# Editing a minibinder against a RelE/ParE family toxin

Our target is a bacterial toxin of the RelE/ParE family, from a type II toxin-antitoxin system.

Target sequence: MSYFFADAARVEHLEHVAYYEEQRPGLGARYLAAFDVAMAKVCESPERYRVEHAPGIRRFRIPGFPYNILYRLAETEIEVLAVAPHRRRPGYWLGRI

Starting binder: QKIKDMSEEEQEKLLKLKLKKLKKFFKKLVEEGYAKSHIKEIISFFQGKLLREFKDPKLKKLINEVMNGLIEEVKASPGNTDSNNQ

The predicted pose of the binder on its target:
């Protein structure tokens, strides 16, 4: 199954890449690899992980980074609604639905 | 943040350092086999970020020259198919 970003989630993802690469050379690439591993697991079994919010919004943690992927199934694809930092208020992304 | 408080010479030195680091980062992404469309999107994002940070037209010209050149290098490299990112 493939995935795509909601516009705001894409911005968050790219901001995280920039943030980590600014902290240390190569750390942005490590973040990208961890995100890809997380999304591969989500795309492999999208319904394995518990629904976090109605309607059908699920959460998956990026291994080794303090971010959660918030996603939902859209017919044939997965929509990434947020790449949410652990420090942000829960549900700050709900306006994107 | 503090870039506007720097002299023009200091800003140019900072920008050249940032661009050097970014070139190495994108080279690493190409070597690791990331999709060309994804790498170009990341380059464009950093380009926009730099253009917001540096206001001097001379420095904006430098940013565009370097970052557009990186996009062309990615297009020319052997590698993954050009697919729309979702």

Every structure and binding outcome here comes from prediction, and none from measurement.

## Mutant 1: E32A

Put simply, E32A is predicted to leave this binder sticking to the target about as before. E32, in the binder's first helix, only grazes target A29, and alanine makes no lasting contact. The binder's K28 also loses its contact with that target residue, at little apparent cost. We keep the starting design as our baseline, the best so far, on which each mutant is built.

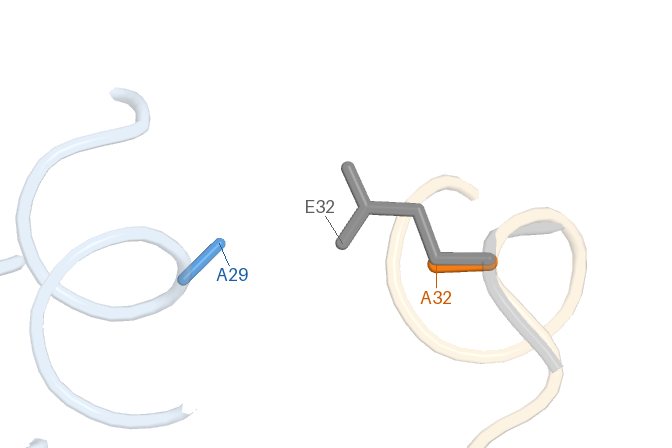
E32A beside target A29, with the old side chain in gray, the new one in orange and target residues in blue. Only one of the repeated predictions is pictured each time, with dashes for its possible hydrogen bonds; the text follows the consensus of the predictions, so the two can differ.

## Mutant 2: F45L+K49F

Predicted affinity after F45L+K49F is sharply reduced. Both positions are in the binder's second helix. In the baseline, F45 lies against target L14 and E15, while K49 rests on target A18 and forms a salt bridge with target E22. We have shrunk an aromatic side chain and removed a positive charge, and the mutant cannot be placed reliably on the target. This pair alone cannot tell us which loss matters.

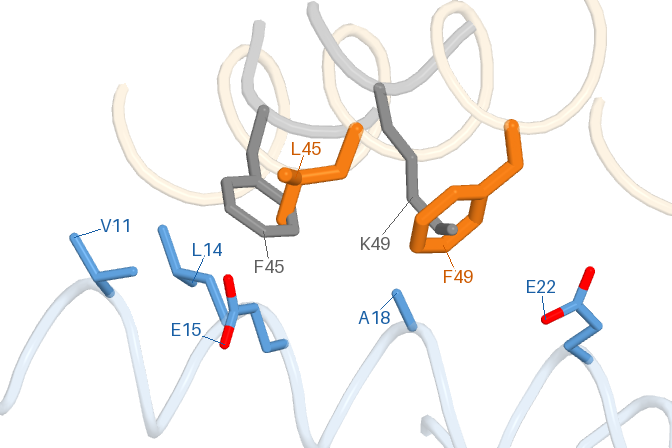
F45L+K49F with target V11, L14, E15, A18 and E22.

## Mutant 3: F25L+Y34T

Introduced into this binder, F25L+Y34T is a major setback for predicted binding. F25, in the binder's first helix, nestles among target V17, E21, G28 and A29. Y34, in the following loop, touches target L32 and hydrogen-bonds to the backbone of target A33. With both rings gone, we get no trustworthy model of the complex, and either edit could be responsible.

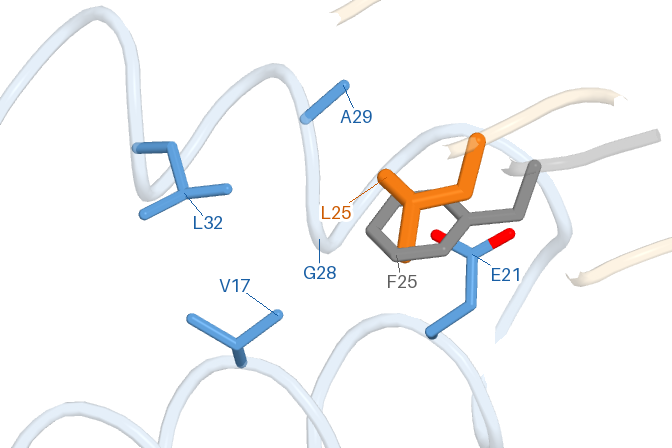
F25L with target V17, E21, G28, A29 and L32.

## Mutant 4: F45L

Swap in F45L alone and the binder ends up far weaker in the prediction. Again its position on the target is uncertain, so this edit is enough to do the damage without K49F. Leucine is still hydrophobic, which suggests that covering target L14 and E15 takes the broad, flat face of phenylalanine. We keep F45.

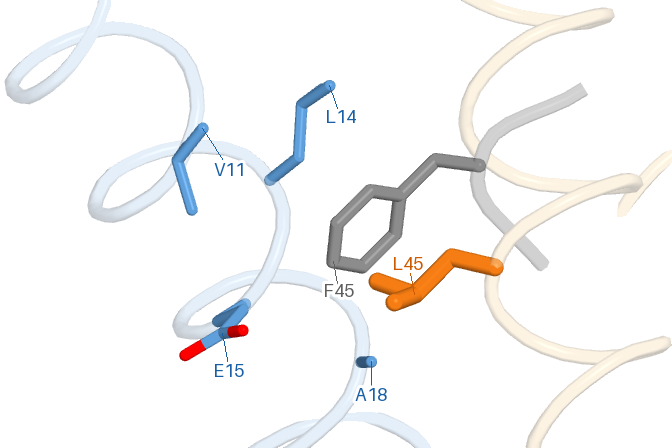
F45L with target V11, L14, E15 and A18.

## Mutant 5: K28L

Against the target, K28L makes for a better binder in the model. The lysine, in the binder's first helix, leans on target A29, while leucine just brushes target G26 and A29. So extra packing does not explain the gain. Perhaps a compact, uncharged side chain is more comfortable beside these small nonpolar residues, or perhaps leucine steadies the helix. K28L joins the baseline.

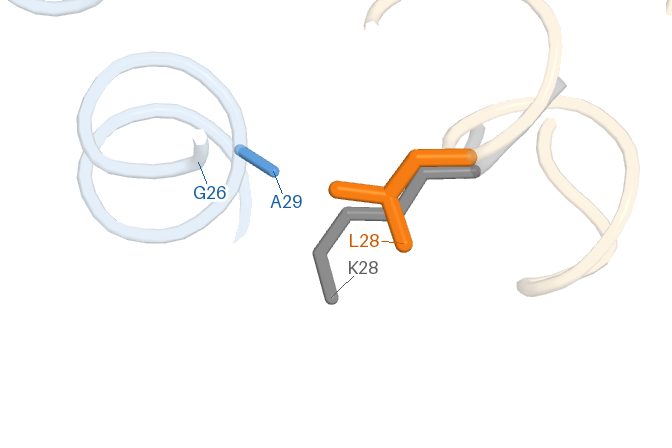
K28L with target G26 and A29.

## Mutant 6: L29K+Y34I

The L29K+Y34I variant shows much poorer predicted binding. The binder's L29, in the first helix, sits against target A29 and L32. Its Y34 also touches target L32 and, in this baseline, hydrogen-bonds to target D36. We have put a charge on a hydrophobic patch and removed a hydrogen-bonding group. Either could explain why no convincing complex emerges.

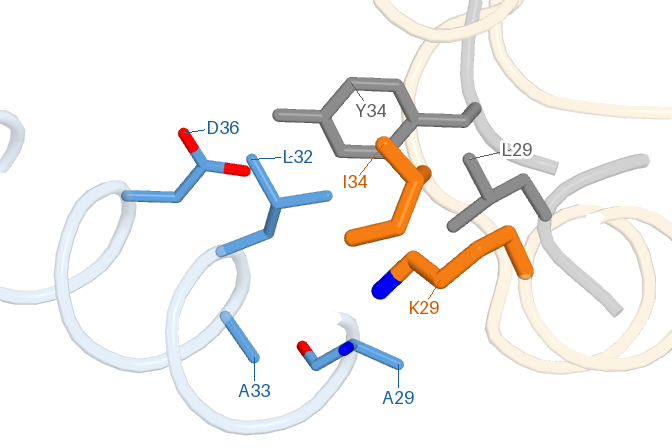
L29K+Y34I with target A29, L32, A33 and D36.

## Mutant 7: N85Q

Put simply, with N85Q we expect the binder to stick about as tightly as before. This position is in the binder's C-terminal tail, where neither asparagine nor the slightly longer glutamine keeps hold of the target. The baseline stays.

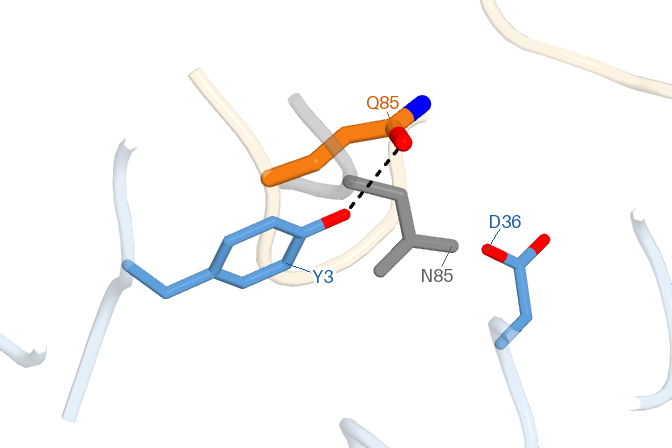
N85Q with target Y3 and D36.

## Mutant 8: E31K

Computed affinity after E31K is essentially unchanged. We have reversed a charge in the binder's first helix, but neither side chain has a steady partner on the target, which probably explains the indifference. We do not carry it forward.

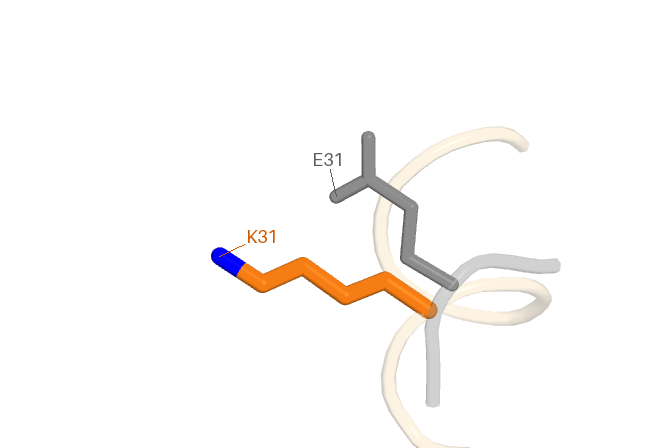
E31K, with no target residue near enough to be drawn.

## Mutant 9: L29M+Q86M

Introduced together, L29M+Q86M are a large setback for modelled binding. The binder's L29 covers target A29 and L32, whereas Q86, at the tip of the tail, only skims target Y3. The mutant's placement is too uncertain to give us new contacts. It is tempting to infer that flexible methionine fits the patch less well than branched leucine, but neither edit is tested alone.

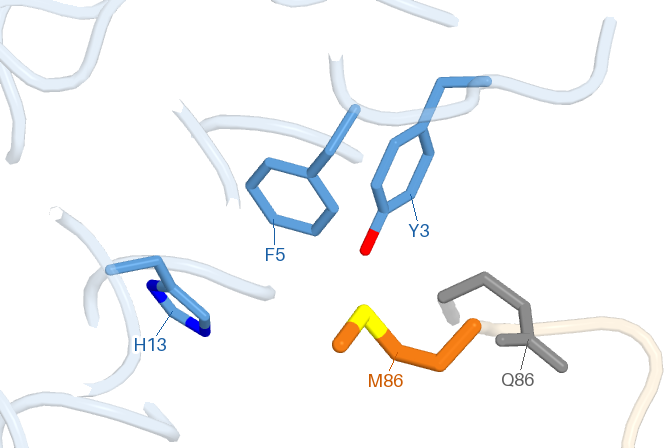
Q86M with target Y3, F5 and H13.

## Mutant 10: L28Y+Q86S

Swap in L28Y+Q86S and the prediction is a weaker binder. At binder position 28, tyrosine presses against target A29, where leucine makes only light contact. At the tail, serine gives up glutamine's faint touch on target Y3. We cannot separate the two effects, but notice that closer contact at one position does not guarantee a better design. L28 and Q86 stay.

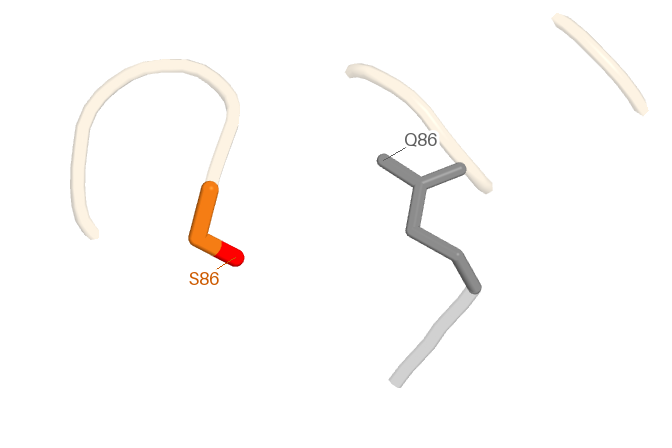
Q86S, with the old binder laid onto the new pose and no target residue near enough to be drawn.

## Mutant 11: F25K+F46L

Against the target, F25K+F46L makes for a far worse predicted binder, with no dependable bound arrangement. The binder's F25 fits among target V17, E21, G28 and A29, and F46, in its second helix, covers target A18. Glycine and alanine leave room for a ring to lie close to a helix, and lysine and leucine may fill that room poorly. The share of each edit is unknown.

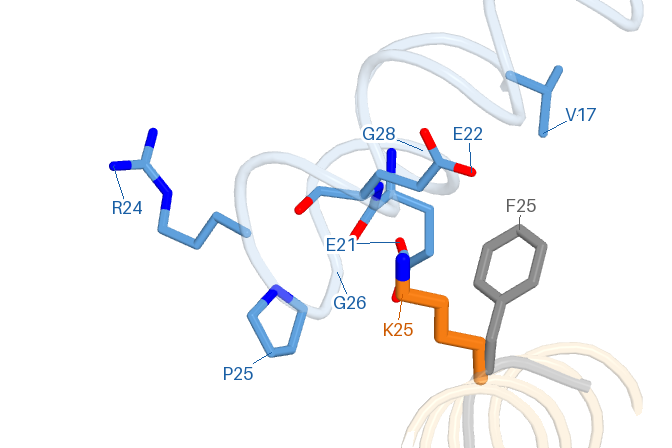
F25K, with the variant laid onto the earlier design's pose, near target V17, E21, E22 and G28.

## Mutant 12: F25L

The F25L variant shows much poorer binding in the model, and this time we can see what is lost. Leucine still reaches target E21 and A29, but no longer V17 and G28. Binder K21 picks up target P25, and binder N85 picks up target Y3, without making up the difference. The ring seems to be needed to span this site, so F25 stays.

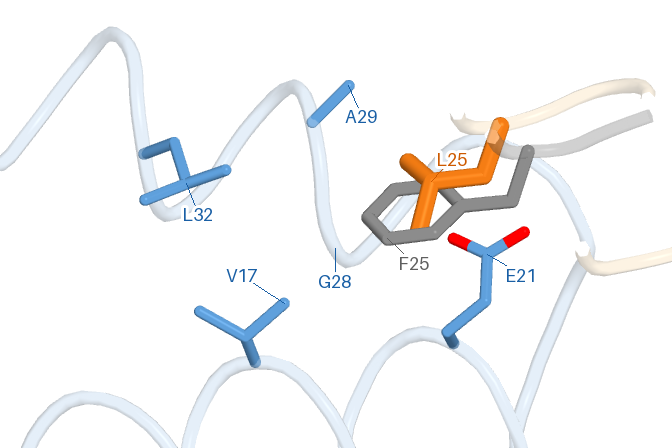
F25L with target V17, E21, G28, A29 and L32.

## Mutant 13: I42L

Put simply, I42L should leave the binder holding on much as before, according to the prediction. In the binder's second helix, isoleucine touches target L32, while leucine meets target L14 and V17 instead. Binder N85 also gains contact with target Y3. This looks like an even trade between hydrophobic partners, and we keep I42.

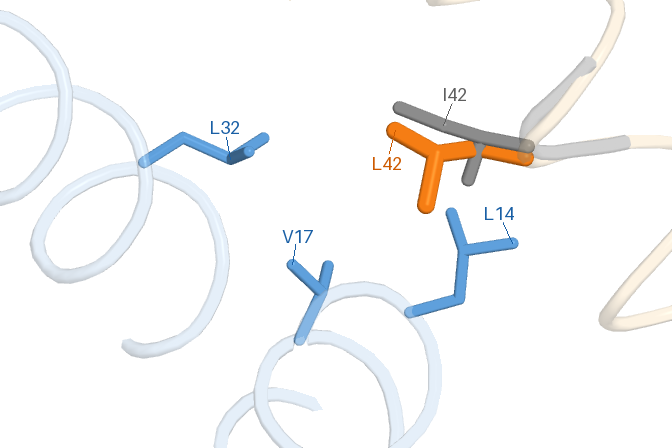
I42L with target L14, V17 and L32.

## Mutant 14: Y34K+Q86Y

Predicted affinity after Y34K+Q86Y is improved. In the binder's loop, tyrosine's contact with target L32 and hydrogen bond to target D36 give way to a salt bridge between lysine and D36. At the tail, the new tyrosine only grazes target Y3, as glutamine does. The charge pair is the more obvious explanation, though we cannot credit either edit alone. Both enter the baseline.

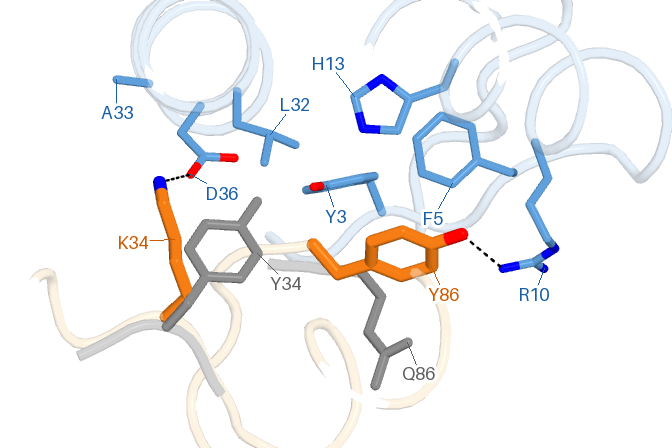
Y34K+Q86Y with target Y3, F5, R10, H13, L32, A33 and D36.

## Mutant 15: F25L

Introduced into this new baseline, F25L is a setback for predicted binding, though a smaller one than before. Once more, leucine keeps target E21 and A29 and loses V17 and G28. The same loss in two backgrounds strengthens the case for a ring here, and we retain phenylalanine.

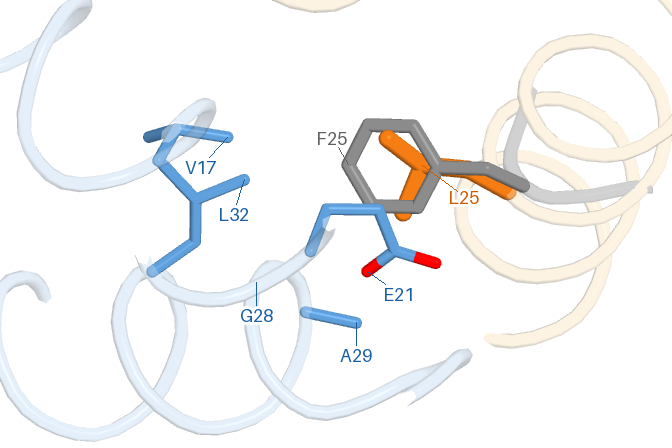
F25L with target V17, E21, G28, A29 and L32.

## Mutant 16: K34N

Swap in K34N and the binder is expected to end up weaker. The short, neutral asparagine rests against target A33, and the salt bridge to target D36 is gone. Nearby, binder A35 gains contact with target L32 and a backbone hydrogen bond to D36, and binder S37 hydrogen-bonds to target Y3, while binder E41 loses contact with target L14. The new hydrogen bonds apparently do not repay the losses, which supports a role for lysine's charge and reach. K34 stays.

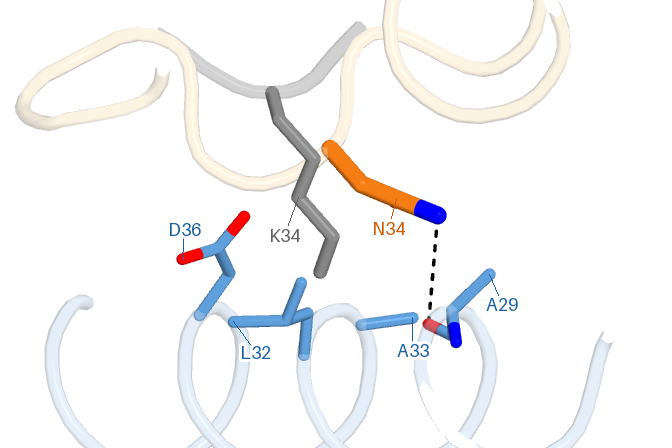
K34N, with the old binder laid onto the new pose, near target A29, L32, A33 and D36.

## Mutant 17: H38Q

Against the target, H38Q makes for a better predicted binder. Histidine, in the binder's second helix, lightly touches target H13, and glutamine lightly touches target Y3 instead. Such faint contacts do not explain the gain. H38Q joins the baseline.

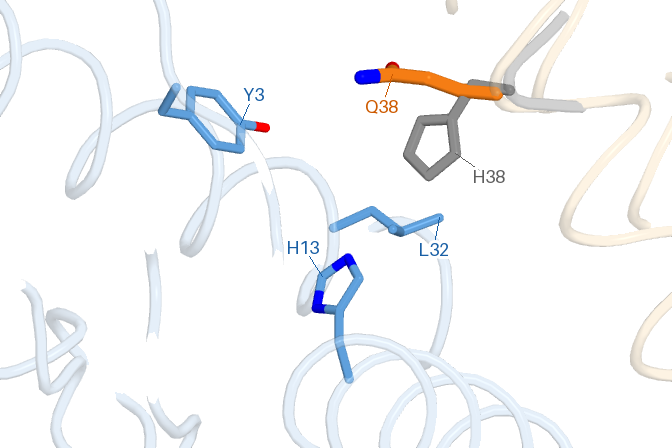
H38Q with target Y3, H13 and L32.

## The resulting design

Our best design carries K28L+Y34K+H38Q+Q86Y. It is predicted to bind far better than the start, and its interface is modelled with confidence.

Final binder: QKIKDMSEEEQEKLLKLKLKKLKKFFKLLVEEGKAKSQIKEIISFFQGKLLREFKDPKLKKLINEVMNGLIEEVKASPGNTDSNNY

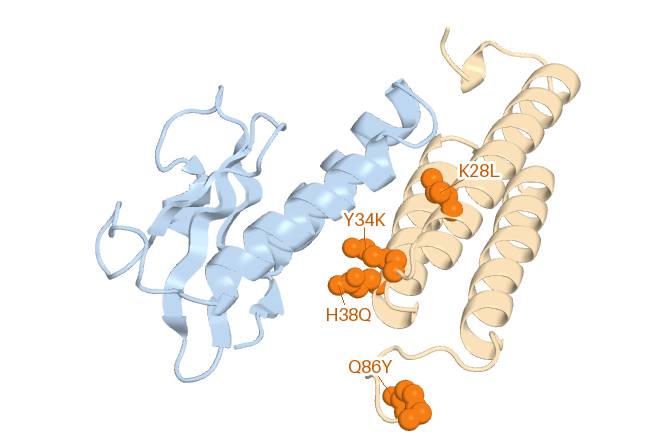
The whole final complex, with the target in pale blue, the binder in pale orange and side chains that differ from the start as orange spheres.

## What this target wants from a binder

The predictions favor two aromatic anchors on the target's helices: binder F25 among target V17, E21, G28 and A29, and binder F45 over target L14 and E15. Leucine is a poor substitute at either position.

Around them, the models favor hydrophobic cover. Binder L28 sits by target A29, L29 on target A29 and L32, and F46 on target A18. The evidence for L29 and F46 is less direct, since they change only in paired edits. Binder position 42 accepts isoleucine or leucine.

Complementary charges complete the modelled interface. Binder K34 pairs with target D36 and now also touches L32, and binder E41 pairs with target R10. Binder K49 pairs with target E15 in the final model, having started with E22. Binder E53 remains near the like-charged target E22, a possible repulsion that is untested.

So the predictions favor keeping the rings, a long positive side chain at binder position 34, and glutamine over histidine at 38, while the edits at 31, 32 and 85 make little difference. They argue against shrinking an anchor, and against trusting new contacts without asking what is lost in exchange.